The target was a cupin domain-containing protein from Actinomycetes, a member of a family known for its small β-barrel fold.

Target sequence: MLADVEPPFIPEGASGMTVFVEWEPGHTGSPPHRHSGPCFGYVLEGAVRWELEGEPERVIKAGETFWEPGGEVIHYQNGNASSDVPAKYIVFMMCAPGQPMLTLVEEQELTERAHLRASRPTD

The design began as a 75-residue minibinder: GASKQRIRPANPDVSALEMFDQLRGQTPRQLAELAEMFGGPDGELTEAELEEIIQKAKDPNTREFARELLAERRQ

Predicted structure:
Amino acid sequence: MLADVEPPFIPEGASGMTVFVEWEPGHTGSPPHRHSGPCFGYVLEGAVRWELEGEPERVIKAGETFWEPGGEVIHYQNGNASSDVPAKYIVFMMCAPGQPMLTLVEEQELTERAHLRASRPTD
Amino acid sequence: GASKQRIRPANPDVSALEMFDQLRGQTPRQLAELAEMFGGPDGELTEAELEEIIQKAKDPNTREFARELLAERRQ
């Protein structure tokens, strides 16, 4: 068993979407964003920088799983942790009905919520 | 200049229109940021795919983004 977790919620009537993600060496990944429901994933190759609001940044390596609760939690980092090899992973997203795959978070809200990050980006 | 990054559906039958519908509700500027991650709109979308998005996407911001990208490509 690679993971056994209890998401805080699962959207009623959720749809599932599965995507492949590949970042070239050194790529910083997606801008800060949210998901309407839980996401689960697995790193196929390389290593991924991983930061959720409220949790310290960590590195997820090939052969390891990850998950995020969705909802109000901001996903700050998901880029390539390596300058030498690509990072490749698969993610399954449970999306609330009528909601997009992800929503970017605007700078004003990032500023307002910065105090919730466990690893502050700058001071 | 690094290589473009890809976020792509696991099911290869998912169209560009379907994928972009998953980005609805975001501004054209936000869509441009997401397009860099997907690699599709700038590097792999055909003019026919852009025309389909312009004609059929449910979200007006998605249609406007596709119009801007198509106009840019024809310059």
């Amino acid at each position: 068993m690679l993971a056994d977790v209890e998401p805080p919620f699962i959207p009623e009537g959720a749809s599932g979407m599965t995507v492949f993600v590949e970042w070239e060496p050194g790529h910083t990944g997606s801008p800060p964003h949210r998901h309407s429901g839980p996401c689960f994933g697995y790193v196929l190759e390389g290593a991924v920088r991983w930061e959720l609001e409220g949790e310290p940044e960590r590195v997820i390596k090939a052969g390891e799983t990850f998950w995020e609760p969705g909802g109000e939690v901001i996903h700050y980092q998901n880029g390539n942790a390596s300058s030498d090899v690509p990072a490749k992973y698969i993610v399954f997203m449970m999306c609330a009905p009528g909601q997009p795959m992800l929503t970017l978070v605007e700078e004003q809200e990032l500023t307002e919520r910065a105090h919730l990050r466990a690893s502050r980006p700058t001071d | 200049g690094a290589s473009k990054q890809r976020i792509r559906p696991a099911n290869p039958d998912v169209s560009a229109l379907e994928m972009f519908d998953q980005l609805r509700g975001q501004t054209p500027r936000q869509l441009a940021e997401l397009a860099e991650m997907f690699g599709g709109p700038d590097g792999e979308l055909t003019e026919a795919e852009l025309e389909e998005i312009i004609q059929k996407a449910k979200d007006p911001n998605t249609r406007e983004f596709a119009r801007e990208l198509l106009a840019e490509r024809r310059q």

The site combined a strand of the target, M17 to W23, with the loop after it (E24, H27 and G29 to P31) and a second loop, G98 to E106. The binder laid a short strand along the target's and set two helices and their connector against the loops. All structures and binding outcomes here were computed, and none was tested by experiment. Each mutant was built from the best design so far, the incumbent, and compared with it.

## Mutant 1: G1Q and R24A

The binder's terminal G1 had no steady target contact. R24, in the connector, hydrogen-bonded to the backbone of the target's G98 and Q99 and lay against G98 to P100. There was reason to expect weaker binding with G1Q and R24A. The mutant could not be placed reliably on the target. Losing the arginine's hydrogen bonds seemed the likelier cause, though neither mutation was tested alone.

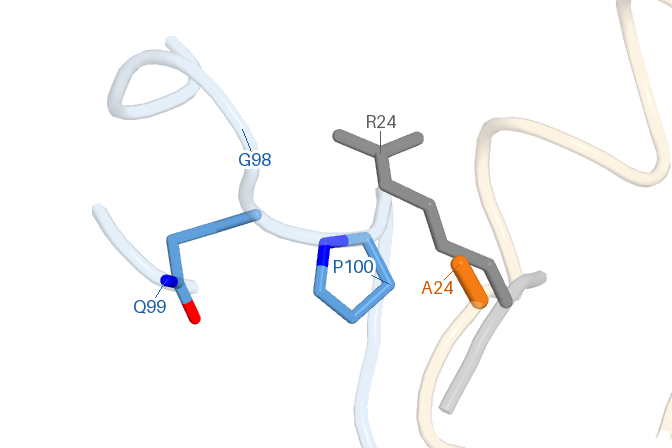
R24A beside the target's G98, Q99 and P100, with the old side chain gray, the new one orange and target residues blue. Throughout, dashed lines are the polar contacts of just the one model drawn; a bond that most other predictions lack is treated as absent in the text.

## Mutant 2: Q5N

Q5, in the binder's N-terminal loop, made no lasting contact with the target. With Q5N, predicted binding stayed about where it was. The asparagine met the target's W23, E24 and H27 and hydrogen-bonded to the E24 backbone, while the binder's E33 slipped off the target's L104. Gain and loss may have cancelled, and the incumbent stayed.

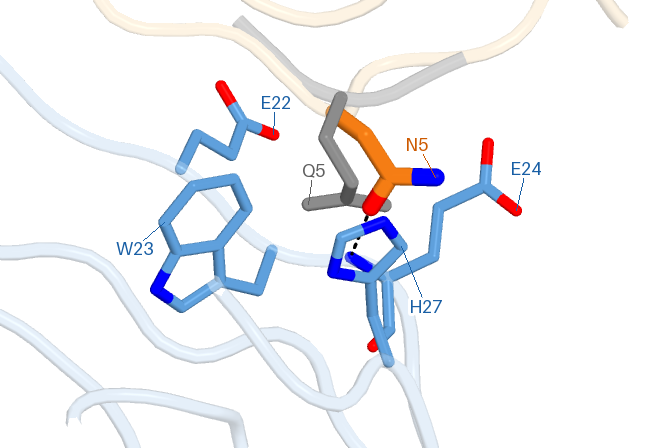
Q5N with the target's E22, W23, E24 and H27.

## Mutant 3: Q5L and Q30H

The binder's Q5 was free of the target, while Q30, in helix 2, rested on the target's L104. According to the prediction, Q5L and Q30H left the binder about as good at holding the target. L5 found no partner. H30 kept the L104 contact and added packing and a hydrogen bond with the target's E106. That was perhaps offset in the connector, where R24 lost its packing on the target's Q99 and Q26 its bond to the L104 backbone. Neither mutation was kept.

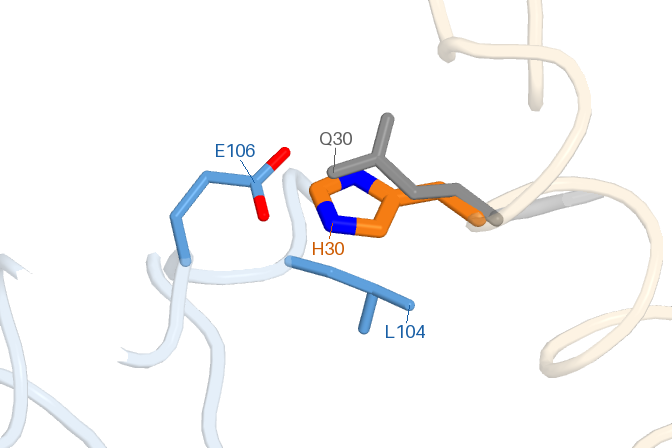
Q30H with the target's L104 and E106.

## Mutant 4: R6A and L23F

The binder's R6, just before its strand, shared a backbone hydrogen bond with the target's E22. L23, in helix 1, grazed the target's P100 and M101. In the R6A/L23F mutant, the modelled interaction was roughly preserved. A6 kept the backbone bond, which needs no particular side chain, and touched the target's W23, while F23 lay against the target's M101 and L102. The added contacts brought no clear benefit, and the incumbent stood.

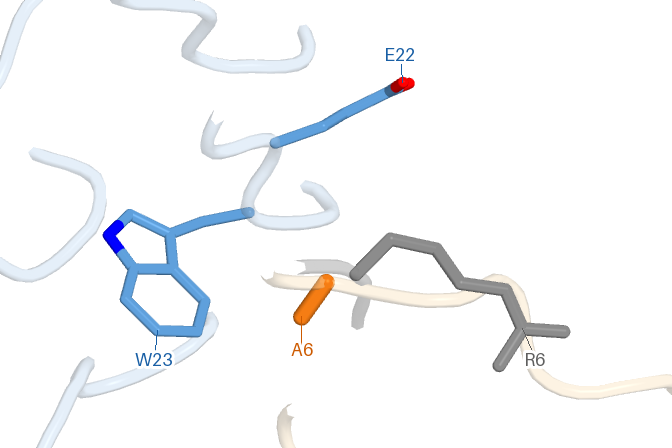
R6A with the target's E22 and W23.

## Mutant 5: Q30F

Q30F put an aromatic ring where the binder's glutamine had leaned on the target's L104. The swap gave a weaker predicted binder, with no dependable pose. Since histidine had been tolerated, a ring as such was probably not the trouble. Phenylalanine is larger and lacks the polar groups that may suit a position near the target's backbone and E106.

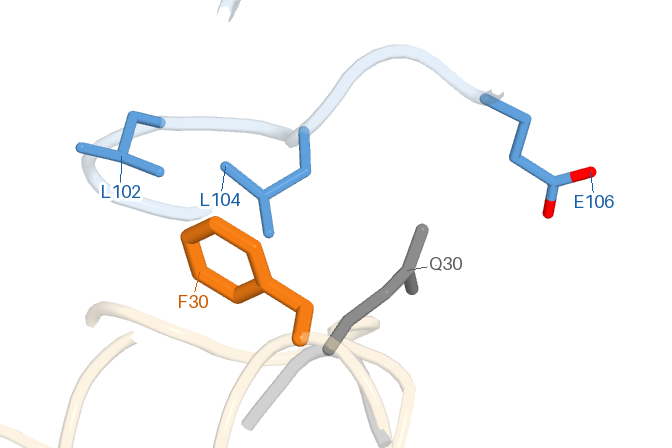
Q30F laid onto the incumbent's pose, with the target's L102, L104 and E106.

## Mutant 6: M19V and E33I

M19, in the binder's helix 1, touched the target's M101, and E33, in helix 2, touched the target's L104. Once M19V and E33I were introduced, the predicted interaction strengthened greatly, and this mutant became the incumbent.

V19 had no steady target contact, but I33 reached both P31 and L104 of the target, and the binder's F38 gained the target's L102. Trading a carboxylate for a hydrocarbon between two nonpolar residues from separate loops made good chemical sense. The smaller valine may also have let the helices settle, so the credit belonged to the pair.

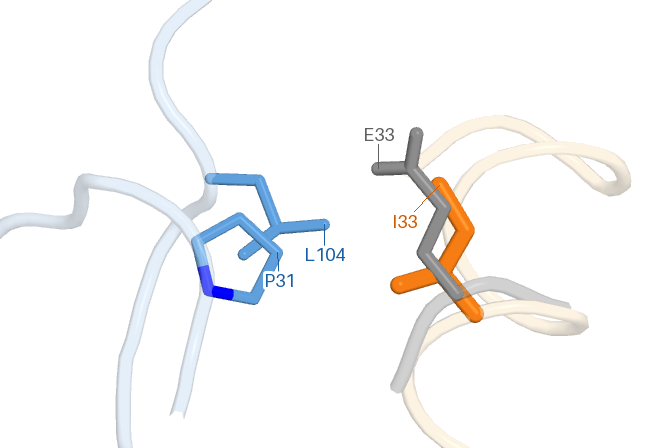
E33I with the target's P31 and L104.

## Mutant 7: R24P and I54L

The binder's R24 bonded to the backbone of the target's G98 and Q99, whereas I54, in helix 3, had no steady contact. R24P and I54L were expected to weaken binding. P24 still lay against the target's Q99 and P100, but without the hydrogen bonds. The binder's L23 gained the target's M101, yet R6 lost a salt bridge to the target's E24, and Q26 lost its hold on T103 and the L104 backbone. As with alanine, the result suggested that position 24 benefited from a hydrogen-bond donor.

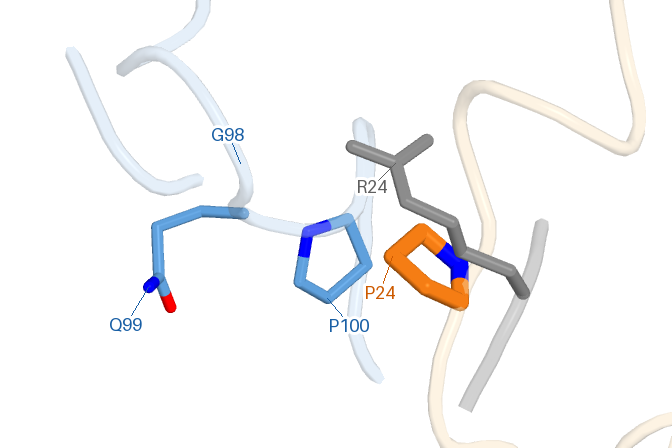
R24P with the target's G98, Q99 and P100.

## Mutant 8: R6T and R8L

In this incumbent, the binder's R6 did more than pair with the backbone of the target's E22: it touched W23 and H27, hydrogen-bonded to H27 and formed a salt bridge with E24. The binder's R8 paired with the backbone of the target's F20 and packed against that residue. With R6T and R8L, predicted binding fell steeply, and no convincing complex emerged. Removing both long, charged side chains may have loosened the strand, but their shares could not be separated.

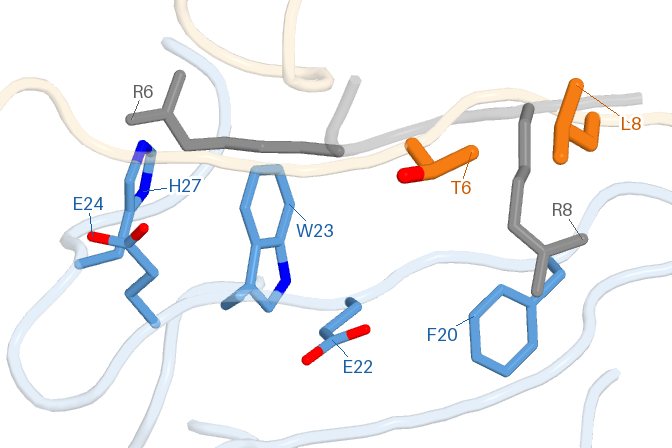
R6T and R8L with the target's F20, E22, W23, E24 and H27.

## Mutant 9: L23T and F38I

The binder's L23 brushed the target's P100 and L102, and F38, in helix 2, lay on the target's M101 and L102. According to the prediction, L23T and F38I made the binder much worse at holding the target, leaving its position uncertain. Both new residues are smaller and β-branched, so they may have underfilled this nonpolar patch or unsettled their helices.

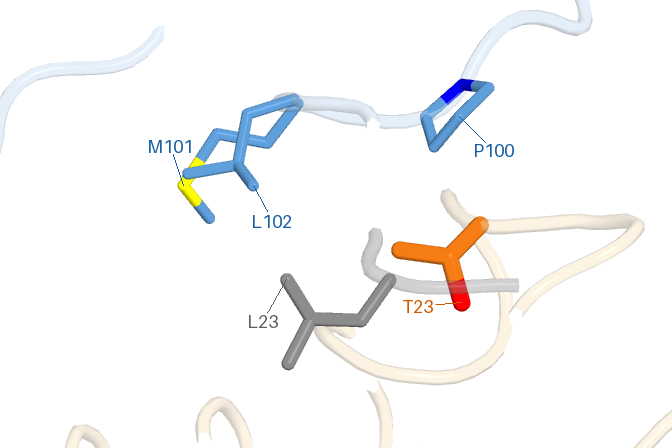
L23T laid onto the incumbent's pose, with the target's P100, M101 and L102.

## Mutant 10: R6P

R6P replaced the binder arginine that paired with the target's E22 and reached W23, E24 and H27. In this mutant, the computed interaction was severely weakened, with no reliable pose. Proline has no backbone NH and restricts the chain's geometry, so it probably disrupted the strand pairing that alanine had preserved, besides removing the salt bridge.

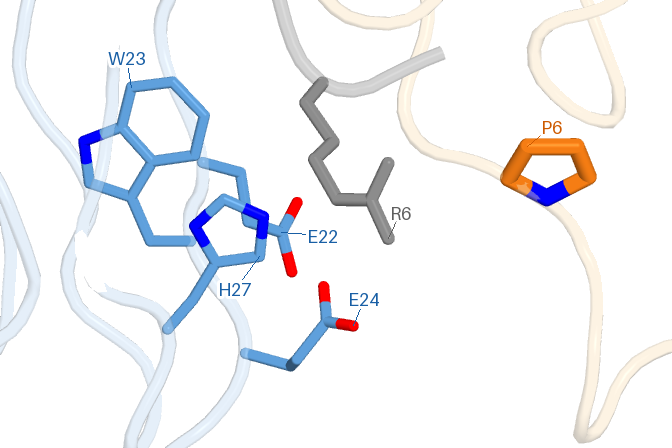
R6P laid onto the incumbent's pose, with the target's E22, W23, E24 and H27.

## Mutant 11: R6Y

R6Y exchanged the same arginine, the salt-bridge partner of the target's E24, for a neutral aromatic. The result was a weaker predicted binder. Y6 kept the backbone bond to the target's E22, touched W23 and hydrogen-bonded to E24, but the salt bridge and H27 contacts were gone, and the binder's F38 left the target's L102. Arginine's charge and reach apparently mattered in this incumbent. Alanine had been tolerated, alongside L23F, in a design where R6 lacked those side-chain contacts.

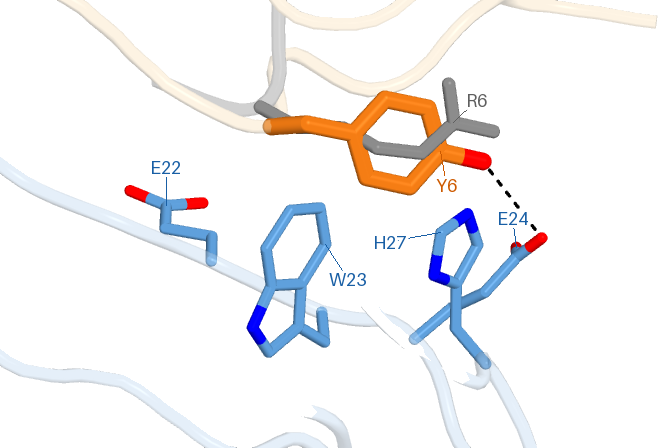
R6Y with the target's E22, W23, E24 and H27.

## Mutant 12: R8K and Q30R

The binder's R8 paired with and leaned on the target's F20, and Q30 rested on the target's L104. Once R8K and Q30R were introduced, the modelled interaction weakened sharply, and the binder had no well-defined placement. Lysine kept the charge but lacked arginine's flat guanidinium group, which can suit an aromatic neighbour, while R30 may have been too long for its site. Either could have been responsible.

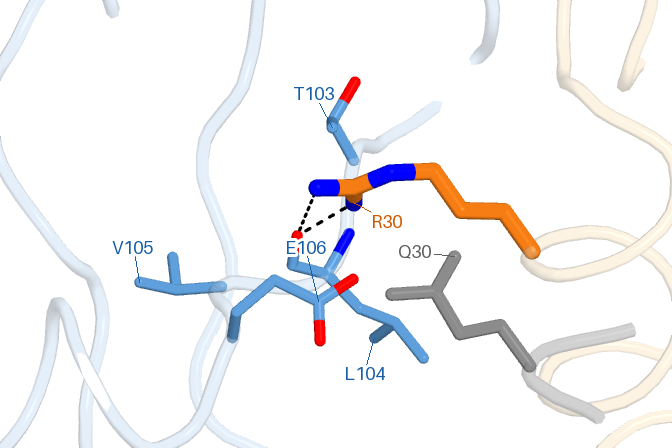
Q30R with the target's T103, L104, V105 and E106.

## Mutant 13: R6N and Q26L

The binder's R6 engaged the target from E22 to E24 and at H27. Q26, in the connector, hydrogen-bonded to the backbone of the target's L102 and L104 and touched T103. There was reason to expect far weaker binding with R6N and Q26L, which gave no trustworthy pose. Asparagine cannot form a salt bridge and a leucine side chain cannot hydrogen-bond, so two polar anchors were probably lost together.

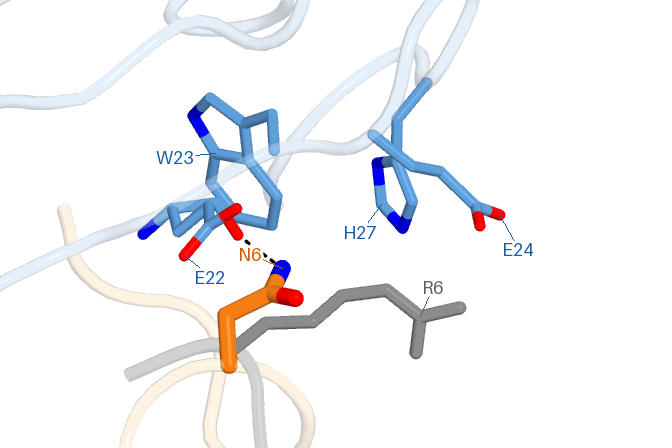
R6N with the target's E22, W23, E24 and H27.

## Mutant 14: I7M and P9F

In the binder's strand, I7 sat on the target's V19, V21 and W23, and P9 only skimmed T18 to F20. With I7M and P9F, predicted binding went down. M7 kept the target's V21 and W23 but lost V19, while F9 reached M17, V19 and M101. Elsewhere the binder's A10 came off the target's F20, and F38 came off L102. The new ring may have displaced existing packing, or methionine may have fitted the strand less snugly than isoleucine.

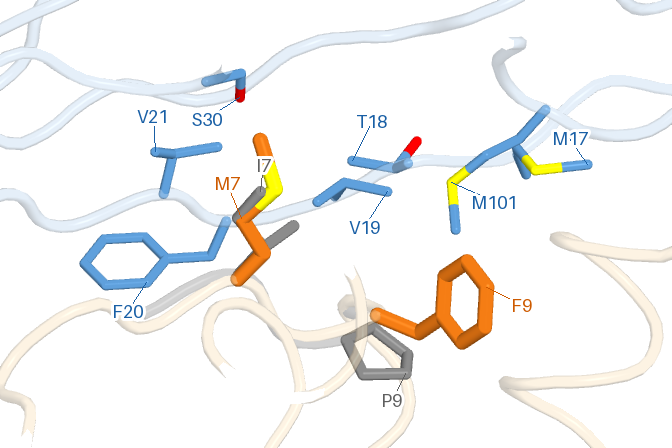
I7M and P9F with the target's M17 to V21, S30 and M101.

## Mutant 15: Q26L and F38L

The binder's Q26 bonded to the backbone of the target's L102 and L104, and F38 covered the target's M101 and L102. According to the prediction, Q26L and F38L left the binder far worse at holding the target, without a settled pose. Each position had now featured in two large losses, always with a partner mutation. That suggested, without proving, roles for both the amide and the aromatic ring.

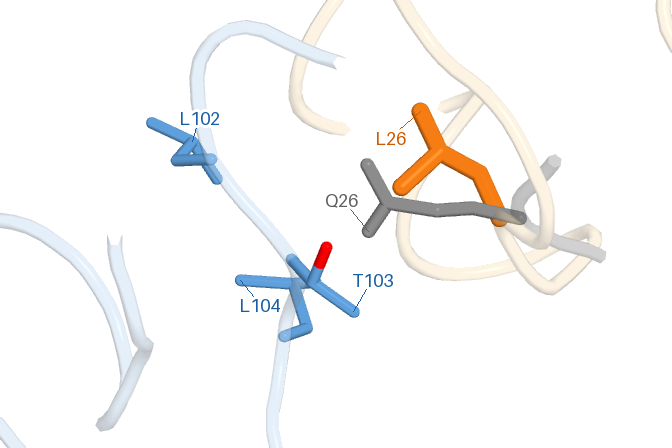
Q26L laid onto the incumbent's pose, with the target's L102, T103 and L104.

## Mutant 16: I7H

I7H changed the binder residue that rested on the target's V19, V21 and W23. In this mutant, the predicted interaction was greatly weakened, and no credible complex formed. Those three side chains made a hydrophobic face on the target's strand, where a flat, polar imidazole probably fitted poorly and lacked hydrogen-bond partners.

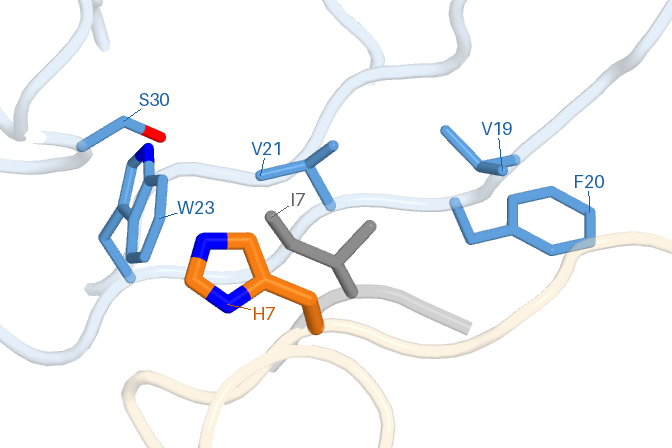
I7H laid onto the incumbent's pose, with the target's V19, F20, V21, W23 and S30.

## Mutant 17: Q26N and L69E

The binder's Q26 held the backbone of the target's L102 and L104 and touched T103, while L69, in helix 4, had no steady contact. Swapping in Q26N and L69E gave a stronger predicted binder, which became the incumbent. N26 kept the glutamine's contacts, and the binder's Q30 gained a hydrogen bond to the target's L104 backbone. The shorter amide may have drawn that loop closer. E69 made no steady contact either, but an indirect contribution could not be excluded.

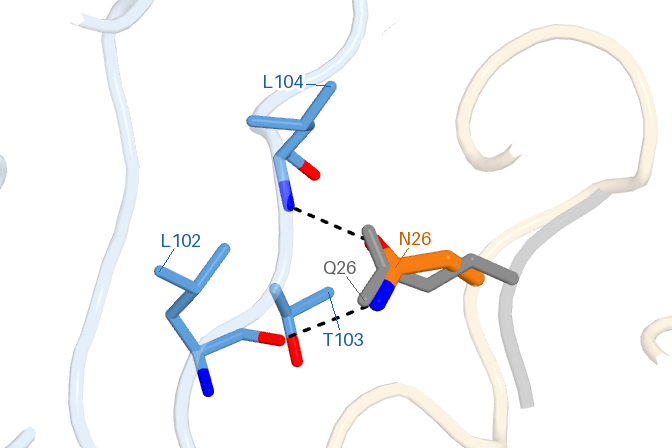
Q26N with the target's L102, T103 and L104.

## Mutant 18: L23P

The binder's L23, in helix 1, made only glancing contact with the target's P100 and L102. Once L23P was introduced, the computed interaction weakened drastically, and the pose became unreliable. Such slight contacts hardly explained the loss. More likely, proline distorted the helix between Q22 and R24, both of which bonded to the target's backbone, whereas phenylalanine had been accommodated.

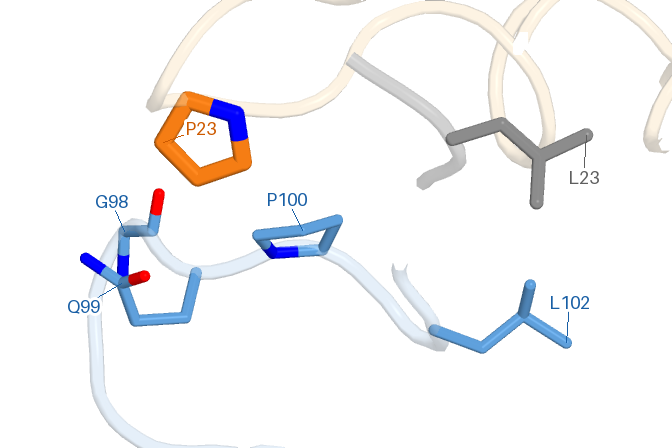
L23P laid onto the incumbent's pose, with the target's G98, Q99, P100 and L102.

## Mutant 19: F20Y

The binder's own F20, in helix 1, had no steady contact with the target. There was reason to expect stronger binding with F20Y, and it became the incumbent. Y20 had no steady target contact either, so the interface did not explain the gain. The hydroxyl may have acted within the binder.

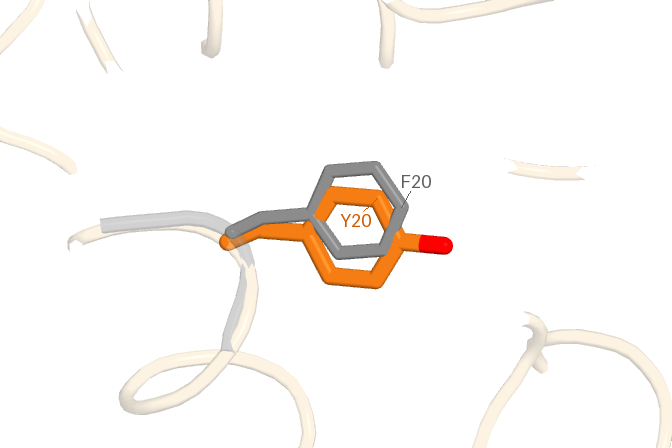
F20Y in the binder, with no target residue close enough to be drawn.

## What the target wanted

The best design carried M19V, F20Y, Q26N, E33I and L69E. It had a confidently modelled interface and was predicted to bind far better than the starting design.

Final sequence: GASKQRIRPANPDVSALEVYDQLRGNTPRQLAILAEMFGGPDGELTEAELEEIIQKAKDPNTREFAREELAERRQ

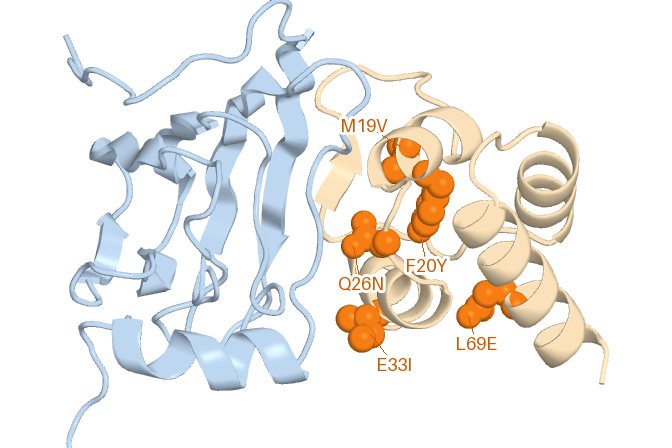
The final complex, with the target pale blue, the binder pale orange and side chains that differ from the start as orange spheres.

Along the target's strand, the predictions favored backbone pairing from binder positions 6, 8 and 10 to the target's E22, F20 and T18. They preferred isoleucine at 7, over the target's V19, V21 and W23, and arginine at 6, beside the target's E24. Arginine at 8 also seemed worth keeping, although it was never changed alone.

Along the target's G98 to E106 loop, they favored hydrogen bonds to the backbone, supplied by the main chain of the binder's Q22, an arginine at 24 and amides at 26 and 30. Helix 2 was best with a nonpolar face: I33, L34, M37 and F38 together covered the target's W23, S30, P31, M101, L102 and L104. The binder's A10, Q22, L34 and M37 were never varied, so their roles rested on modelled contacts alone.

The predictions argued against proline at binder positions 6 and 23, tyrosine at 6, histidine at 7 and phenylalanine at 30. On the evidence of paired mutations, they also discouraged losing the polar groups at 24 and 26 or the ring at 38. New contacts were no guarantee of better predicted binding, particularly when existing ones were lost in exchange.